# Design review of an antibody Fv against MtrA

The starting design was an antibody Fv modelled against the AraC/XylS-type helix-turn-helix domain of MtrA, a transcriptional regulator from Neisseria gonorrhoeae.

Target sequence: KRLGHLIQKVIDKPEDEWNIDKMVAAANMSRAQLMRRFKSQVGLSPHAFVNHIRLQKGALLLKKTPDSVLEVALSVGFQSETHFGKAFKRQYHVSPGQYRKE

Starting design: VH: QVQLVQSGAEVKKPGASVKVSCKAFGYIFLIFPIHWVRQAPGQGLEWVGWIIPPFDDTRYAQKFQGRVTMTRDTSISTAYMELSRLRSDDTAVYYCARIYGPEDPYFASWGQGTMVTVSS VL: DIQMTQSPSSVSASVGDRVTIACQASQYIEDYFNWYQQRPGKAPQLLIYKISNLFSGVPSRFSGSGSGTDFTLTINSLQPEDFATYYCQQLDLRSSTFGGGTKLEIK

Predicted starting complex, target first:
């Protein structure tokens, strides 16, 4: 399905610039349809979904690589370590540094 | 509204393995942590572990480390828990559960449970 | 690992009674603390999340309170459908721990 195609593209390259126009184009549906279907079938807005995937990839990289928290944040598409850290703690309830140690 | 449907009851002998499935309906894709919890007859709830799709990070309770593997198949919205080298004290109902959302760490959706019986 | 100790392990009560169930954590926990109800033969169902927030559809006779290591579930004016087993839960991304359960029985 068109939504599934977009979701897979985001999973494959969450670090890419995923603005609403790009997502609409990839899903081949209207902006209103995209917003509605994302909420009903994913349970998140498109922007929240992208951030969710970025954080999950970040968590994996924290465990699998020696990269700094800053390097991980940038590599998954966050603008700064600070933004990544706040979002990460909100989702995982520990800091990226703490998550890595455990 | 997410509905989780688990595979049917299993009877196994000691030493065997069991693989329980948990299929999600109502969402097309598994992207939130899926937890597994078991409950021996007449006993309380015991956390087994979690898997975080789509990159499949996992964590298991110390008790199960080395015997449990959690996987998923996103194409059919299904998570799996495999427990090996079964013992009689592994007899339990095994539940899958999903957190509601990224900032809401509670199990809003539970599967119906899968009874696994380990007997000689 | 965090240990969660529930008390009492069982309680007998009548319809209309007020019941209080306690849960104590072995370590300080923030607000990722939940309560579940389980009827015989059924999966647990969420009652209260983040200490004191009633989940959608849960009657207002249920309430949760506490902080740090000490938490309480209170049921005011018990109804026949409230006779079940109740579990507290600490949940973070490193692990989850449930209390031992409190079975609420008809007196």
């Amino acid at each position: 399905k068109r939504l599934g195609h977009l979701i897979q593209k985001v999973i494959d390259k969450p670090e890419d610039e995923w603005n609403i126009d790009k997502m609409v184009a990839a899903a081949n549906m209207s902006r209103a349809q995209l917003m509605r279907r994302f909420k009903s079938q994913v349970g998140l807005s498109p922007h929240a979904f992208v951030n969710h995937i970025r954080l999950q990839k970040g968590a994996l990289l924290l465990k699998k690589t020696p990269d700094s928290v800053l390097e991980v944040a940038l590599s998954v598409g966050f603008q700064s370590e600070t933004h990544f850290g706040k979002a990460f703690k909100r989702q995982y309830h520990v800091s990226p540094g703490q998550y890595r140690k455990e | 509204q997410v509905q989780l449907v688990q595979s049917g009851a299993e009877v196994k002998k000691p030493g065997a393995s069991v693989k329980v499935s948990c299929k999600a309906f109502g969402y097309i894709f598994l992207i939130f942590p899926i937890h597994w919890v078991r409950q021996a007859p007449g006993q309380g709830l015991e956390w087994v572990g979690w898997i975080i799709p789509p990159f499949d990070d996992t964590r298991y309770a110390q008790k199960f480390q080395g015997r449990v593997t959690m996987t998923r198949d996103t194409s059919i919205s299904t998570a799996y828990m495999e427990l090996s080298r079964l013992r009689s004290d592994d007899t339990a109902v095994y539940y899958c559960a999903r957190i509601y959302g990224p900032e809401d760490p509670y199990f809003a959706s539970w599967g119906q449970g899968t009874m696994v019986t380990v007997s000689s | 690992d965090i240990q969660m100790t529930q008390s009492p392990s069982s309680v007998s009560a009548s319809v209309g009674d007020r019941v209080t169930i306690a849960c104590q954590a072995s370590q300080y926990i923030e607000d990722y603390f939940n309560w579940y109800q389980q009827r015989p033969g059924k999966a647990p169902q969420l009652l209260i999340y983040k200490i004191s927030n009633l989940f959608s559809g849960v009657p207002s006779r249920f309430s949760g309170s506490g902080s740090g290591t000490d938490f309480t579930l209170t049921i005011n004016s018990l109804q026949p459908e409230d006779f079940a087993t109740y579990y507290c839960q600490q949940l973070d991304l490193r692990s989850s721990t449930f209390g031992g359960g409190t079975k609420l029985e008809i007196k």

Numbering is sequential along each chain, and binder residues are labelled heavy-chain or light-chain. Heavy-chain Ile31 and Phe32 in CDR-H1 covered target Val42, Leu44, Phe49 and His52. In CDR-H2, heavy-chain Pro54 and Phe55 met a helical surface including target Ile11, Ile53 and Leu60, while heavy-chain Asp57 paired with target Lys63. Further salt bridges joined heavy-chain Glu103 to target Arg90 and light-chain Arg94 to target Glu102.

Structures and outcomes were computed, not measured, with each mutation's effect inferred from a predicted interface. Every mutant was built on and compared with the incumbent, the best design so far.

1. Heavy-chain Pro102 to Leu with light-chain Glu30 to Tyr improved predicted affinity over the start. In CDR-H3, the proline had touched target His52 and Gln91; the leucine lay against target Val42, Leu44 and Phe49, with a backbone hydrogen bond to Val42. In CDR-L1, the tyrosine reached target His93, where glutamate had lacked a steady partner. Added burial may have helped, but the pose also shifted, and neither mutation could be credited alone. Both were carried forward.

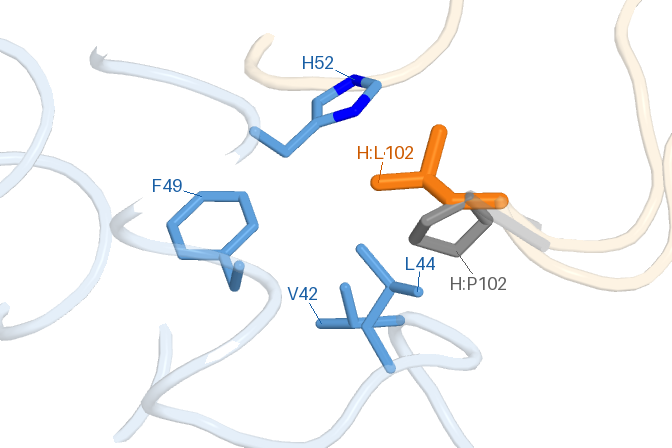
Heavy-chain Pro102 (gray) to Leu (orange) beside target Val42, Leu44, Phe49 and His52 (blue), with the old binder laid onto the new pose. Only one of the repeated predictions is pictured each time, with dashes for its possible hydrogen bonds; some don't hold up in repeat predictions, and the text doesn't count them.

2. Heavy-chain Pro53 to His sent predicted binding down against the incumbent. The backbone of this CDR-H2 proline had hydrogen-bonded to target Gln56, whereas histidine only grazed target Ile11 and Gln56. Proline probably held the loop in a useful shape, and it stayed.

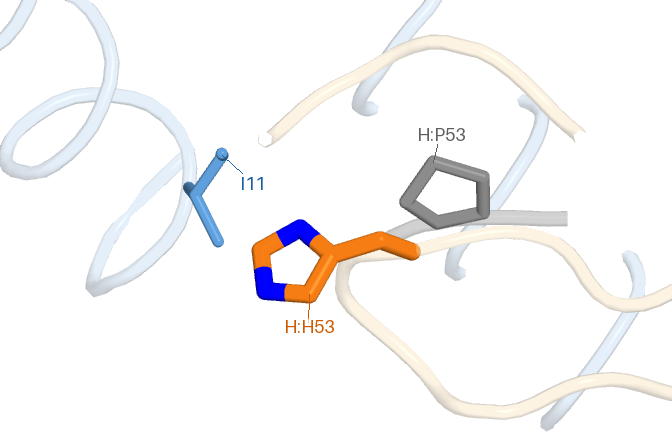
Heavy-chain Pro53 to His, near target Ile11.

3. Following heavy-chain Glu103 to Thr and Asp104 to Ser, the modelled complex was about equally stable. Glutamate had rested on target Gly43 and Leu44, while threonine merely brushed target Leu44 and His52. Neither residue at heavy-chain position 104 made steady contact. The two CDR-H3 charges seemed dispensable in this pose, and the incumbent stood.

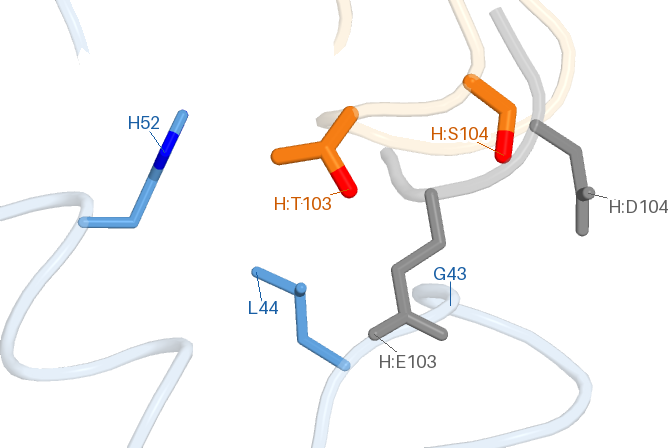
Heavy-chain Glu103 to Thr and Asp104 to Ser, with target Gly43, Leu44 and His52.

4. Under heavy-chain Pro54 to Leu, predicted affinity moved upward. Both residues contacted target Ile11 and Ile53, but the longer leucine plausibly fitted that hydrophobic patch better. Nearby, heavy-chain Asp57 regained a salt bridge to target Lys63 that the first mutant had lost, although heavy-chain Pro53 gave up its bond to target Gln56. This mutant became the incumbent.

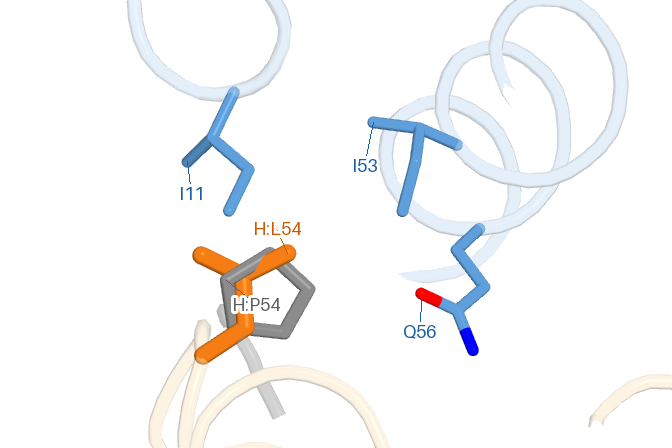
Heavy-chain Pro54 to Leu, beside target Ile11, Ile53 and Gln56.

5. Introduced into the incumbent, light-chain Leu93 to Gly produced a loss in predicted binding. The CDR-L3 leucine had leaned on target Gln91 and Tyr92, and glycine offered only a backbone hydrogen bond to the latter. That bond apparently could not make up for the missing side chain, so leucine was retained.

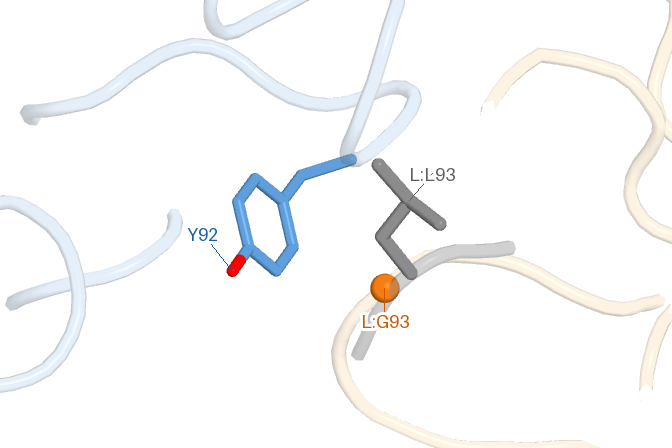
Light-chain Leu93 to Gly at target Tyr92, with the old binder laid onto the new pose.

6. In predicted binding, light-chain Leu93 to Ser with Arg94 to Phe was a large step backward. Serine still touched target Tyr92 and bonded to the backbone of target Gln91. Phenylalanine kept arginine's contacts with target Val94 and Tyr99, but lost its salt bridge to Glu102 and its hydrogen bond to the Tyr92 backbone. Lost charge pairing and the smaller neighbouring side chain may both have mattered. Neither mutation was kept.

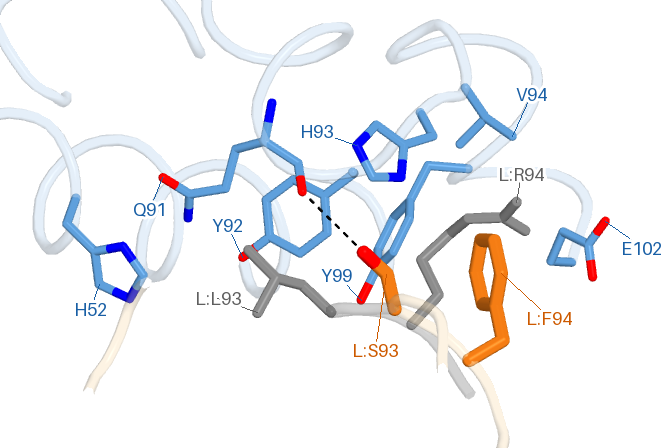
Light-chain Arg94 to Phe and Leu93 to Ser, with target Gln91, Tyr92, Val94, Tyr99 and Glu102.

7. Heavy-chain Ile31 to Gln brought a steep decline in predicted affinity. Isoleucine had sat among target Ile11, Val42 and Phe49. Glutamine retained only Phe49 of these and added a hydrogen bond to target His52. A polar amide is costly to bury among hydrophobic groups, which likely outweighed the new bond. Isoleucine stayed.

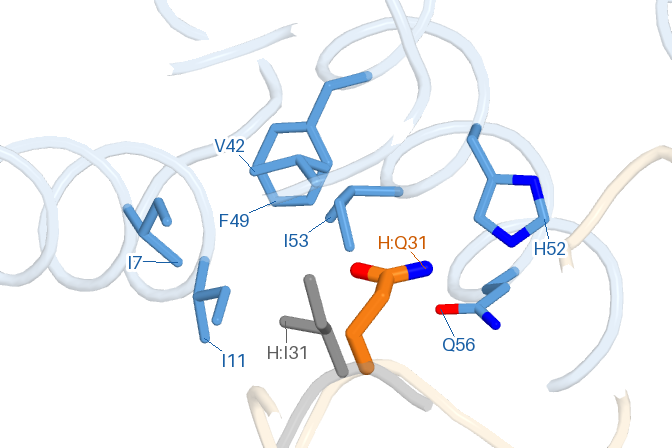
Heavy-chain Ile31 to Gln, among target Ile11, Val42, Phe49 and His52.

8. With heavy-chain Leu102 to Pro and light-chain Leu93 to Gly, computed binding was down against the incumbent. Proline kept target Leu44 and His52 and exchanged Phe49 for Gln91, while glycine again traded side-chain packing for a backbone bond to target Tyr92. Glycine alone had already caused a decline, so the proline could not be blamed. The pair was dropped.

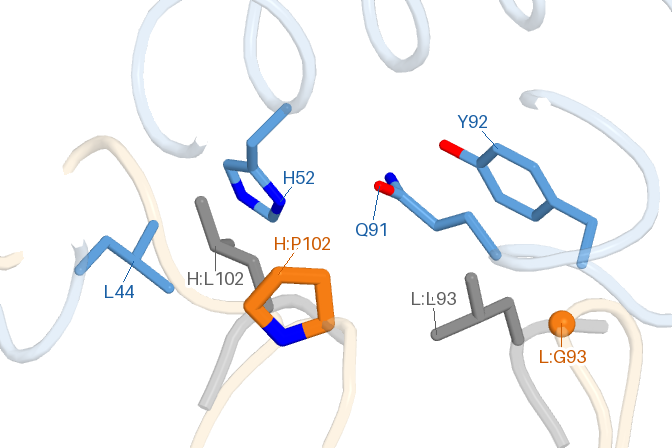
Heavy-chain Leu102 to Pro and light-chain Leu93 to Gly near target Leu44, His52, Gln91 and Tyr92, with the old binder superimposed.

9. After light-chain Tyr32 to Asn, the predicted stability of the complex was essentially unchanged. The CDR-L1 tyrosine had lain against target His93, which asparagine scarcely reached. That ring contact seemed to contribute little, and the incumbent remained.

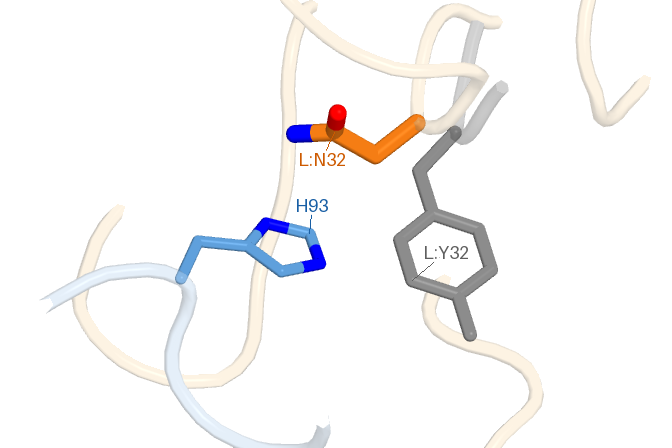
Light-chain Tyr32 to Asn, beside target His93.

10. Under heavy-chain Asp57 to Val and light-chain Tyr32 to Ser, predicted affinity fell sharply. Valine touched target Ala59, giving up aspartate's contact with target Leu60 and salt bridge to Lys63. The heavy-chain Thr58 backbone also lost its bond to that lysine, and the serine let go of target His93. Since removing the tyrosine ring had just been tolerated, valine was the likelier cause, though it was not tested alone. Both were discarded.

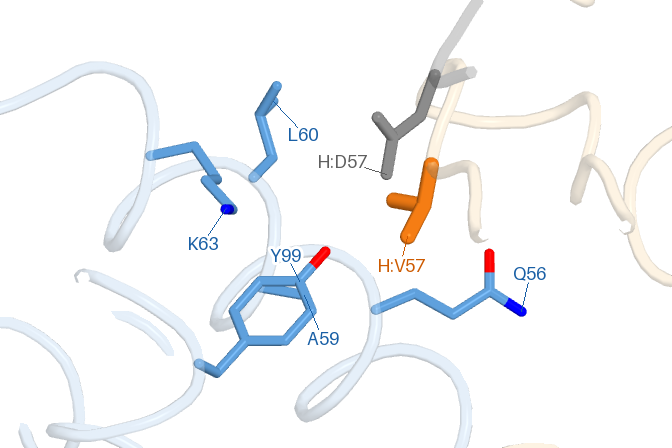
Heavy-chain Asp57 to Val, with target Ala59, Leu60 and Lys63.

11. Light-chain Tyr32 to Leu with Leu93 to Gly produced a loss in modelled binding. The new leucine preserved the contact with target His93, whereas glycine replaced packing against target Gln91 and Tyr92 with a backbone bond. The result resembled that of glycine alone, which probably accounted for it. The incumbent held.

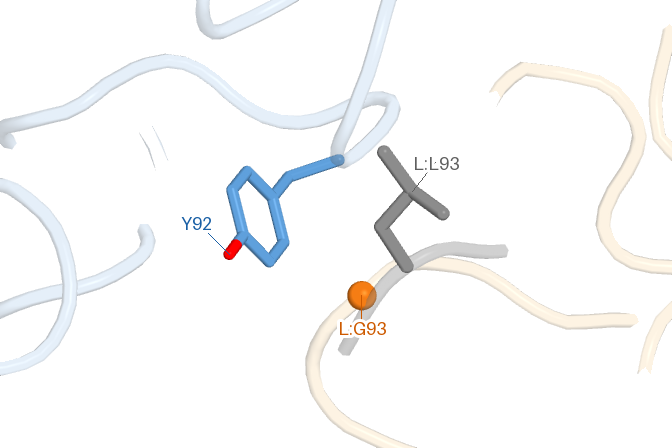
Light-chain Leu93 to Gly near target Tyr92, with the old binder superimposed.

12. For predicted binding, heavy-chain Glu103 to Tyr with light-chain Arg94 to Met was a major setback. Tyrosine met target Arg90 in place of glutamate's contacts with target Leu44 and His52. Methionine still touched target Val94, Tyr99 and Glu102, but made neither the salt bridge nor the bond to the target Tyr92 backbone. This again suggested a need for arginine's charged end, although a second mutation clouded the reading. Neither was adopted.

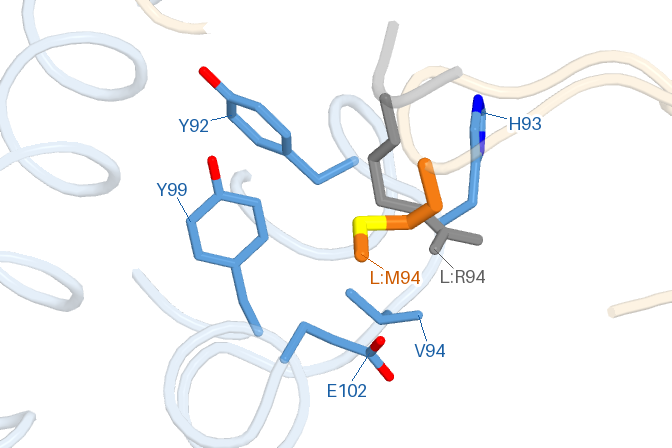
Light-chain Arg94 to Met, with target Tyr92, Val94, Tyr99 and Glu102.

13. Heavy-chain Asp57 to Glu gave a decline in predicted affinity. Glutamate stayed against target Leu60, but hydrogen-bonded to target Tyr99 instead of pairing with Lys63. That lysine also lost its bond to heavy-chain Thr58 and lay near the like charge of heavy-chain Arg59. Side-chain length apparently mattered even with the charge preserved, and aspartate was kept.

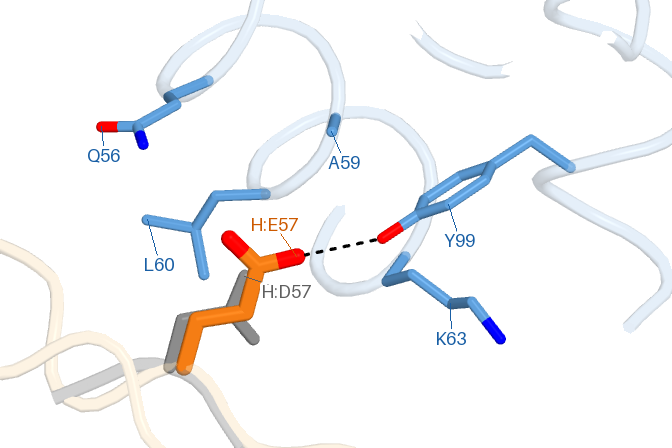
Heavy-chain Asp57 to Glu, with target Leu60, Lys63 and Tyr99.

14. Heavy-chain Ile28 to Tyr with light-chain Leu93 to Phe left computed binding flat. In CDR-H1, isoleucine had only skimmed the surface, while tyrosine lay on target Gly4 and Ile7 and hydrogen-bonded to Gln41 and the Gly4 backbone. Phenylalanine added target His52 to leucine's contacts. Losses elsewhere, including the bond from light-chain Arg94 to target Tyr92, may have offset these additions. The incumbent was unchanged.

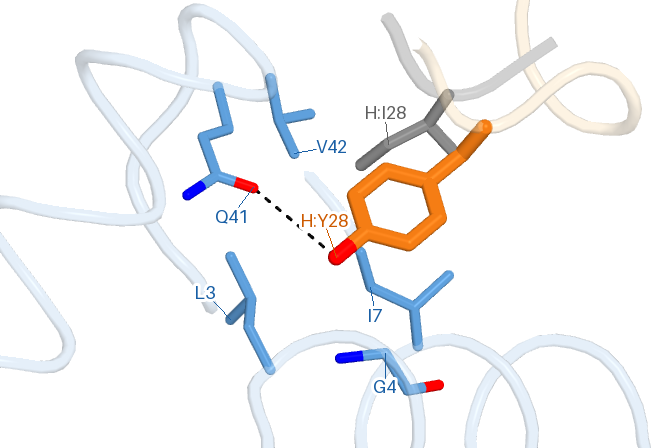
Heavy-chain Ile28 to Tyr, near target Gly4, Ile7, Gln41 and Val42.

15. Following heavy-chain Phe55 to Tyr, the modelled complex was slightly more stable. Both rings lay along target Gln56, Lys57 and Leu60, so the contacts did not explain the small gain. Tyrosine was carried forward.

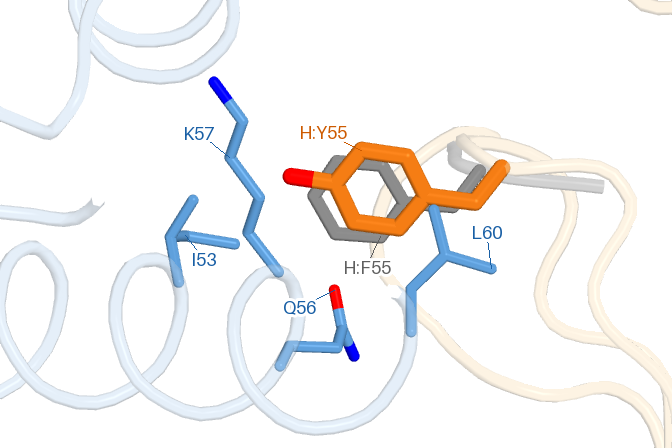
Heavy-chain Phe55 to Tyr, along target Ile53, Gln56, Lys57 and Leu60.

16. Under heavy-chain Tyr55 to Phe and light-chain Tyr32 to Leu, predicted affinity hardly moved. Phenylalanine kept the contacts with target Gln56, Lys57 and Leu60, and leucine kept target His93. This was consistent with at most a mild preference at either site, and both tyrosines stayed.

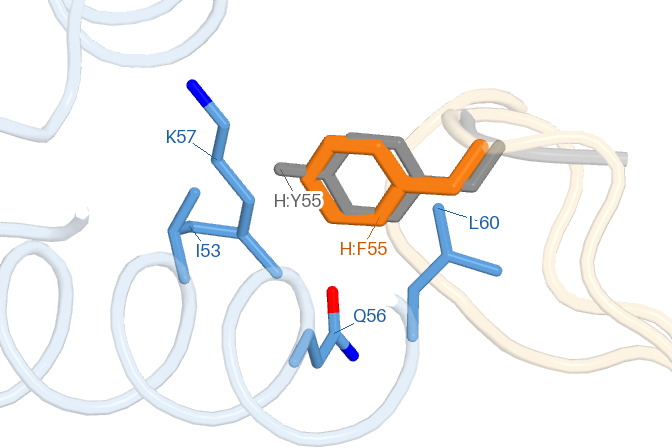
Heavy-chain Tyr55 to Phe, along target Ile53, Gln56, Lys57 and Leu60.

17. Introduced together, heavy-chain Ile31 to Phe and Leu102 to Met produced no net change in predicted binding. Phenylalanine lost target Ile11 but spread over Val42, Leu44, Phe49, His52 and Ile53. Methionine held target Leu44 and His52 while releasing Val42 and Phe49. The two loops may simply have redistributed their coverage of one hydrophobic patch. The incumbent stood.

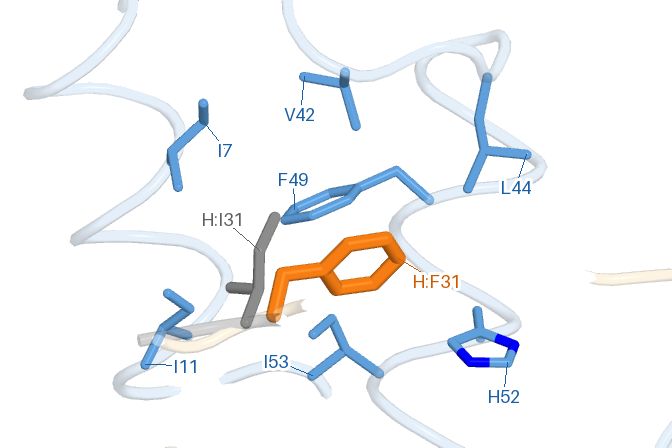
Heavy-chain Ile31 to Phe, among target Ile11, Val42, Leu44, Phe49, His52 and Ile53.

18. In terms of predicted binding, heavy-chain Leu102 to Pro with Asp104 to Pro was an improvement. Leucine had covered target Val42, Leu44, Phe49 and His52, whereas its replacement touched target Gln91. Heavy-chain position 104 made no steady contact before or after. Heavy-chain Glu103 left target Leu44 and His52 for Arg90 and Gln91, and the heavy-chain Ile31 backbone gained bonds to target His52 and Gln56. The prolines may have stiffened CDR-H3 in a favorable shape, though neither was tested alone. Both were kept.

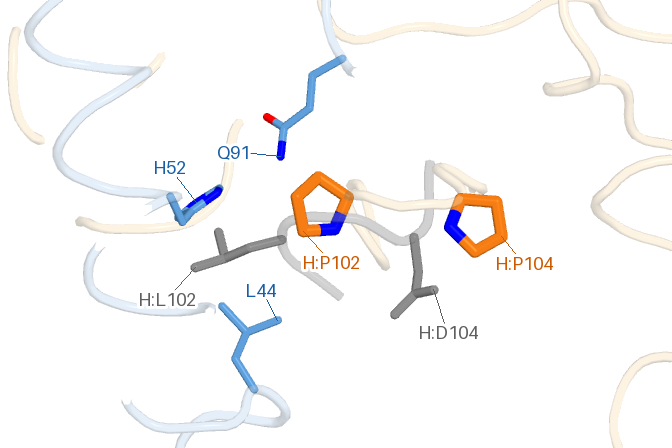
Heavy-chain Leu102 to Pro and Asp104 to Pro near target Leu44, His52 and Gln91, with the old binder superimposed.

Mutant 18 was the best overall, with a confidently modelled interface and far better predicted binding than the start. It differed by heavy-chain Pro54 to Leu, Phe55 to Tyr and Asp104 to Pro, and by light-chain Glu30 to Tyr. Heavy-chain position 102 had returned to proline.

Final design: VH: QVQLVQSGAEVKKPGASVKVSCKAFGYIFLIFPIHWVRQAPGQGLEWVGWIIPLYDDTRYAQKFQGRVTMTRDTSISTAYMELSRLRSDDTAVYYCARIYGPEPPYFASWGQGTMVTVSS VL: DIQMTQSPSSVSASVGDRVTIACQASQYIYDYFNWYQQRPGKAPQLLIYKISNLFSGVPSRFSGSGSGTDFTLTINSLQPEDFATYYCQQLDLRSSTFGGGTKLEIK

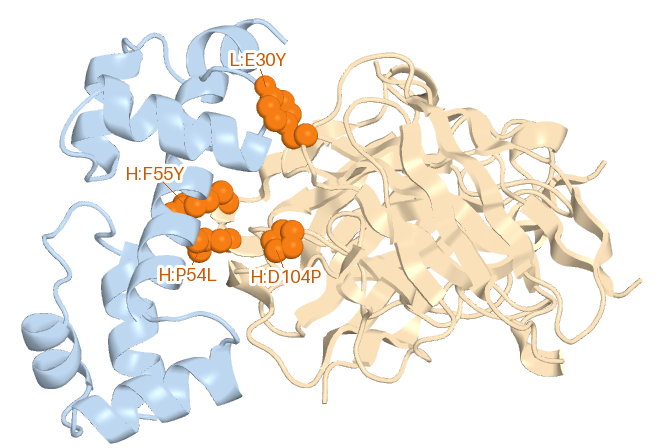
The final complex, with the target pale blue, the binder pale orange and side chains that differ from the start as orange spheres.

The predictions favored hydrophobic cover over target Ile11, Phe49 and Ile53, supplied by heavy-chain Ile31 and Leu54, with heavy-chain Pro53 probably shaping CDR-H2. An aromatic ring at heavy-chain position 55 lay along target Gln56, Lys57 and Leu60, with tyrosine slightly preferred. They also favored well-placed charges: the short heavy-chain Asp57 at target Lys63 and, judging from paired mutations, light-chain Arg94 at target Glu102.

Target Gln91 and Tyr92 suited a bulky nonpolar residue at light-chain position 93. Light-chain Tyr30 at target His93 and the heavy-chain prolines flanking Glu103 were favored in combinations, while light-chain position 32 tolerated Asn or Leu. The predictions argued against a polar amide at heavy-chain position 31, histidine at heavy-chain position 53, glycine at light-chain position 93, and replacing the binder's charged partners for target Lys63 or Glu102.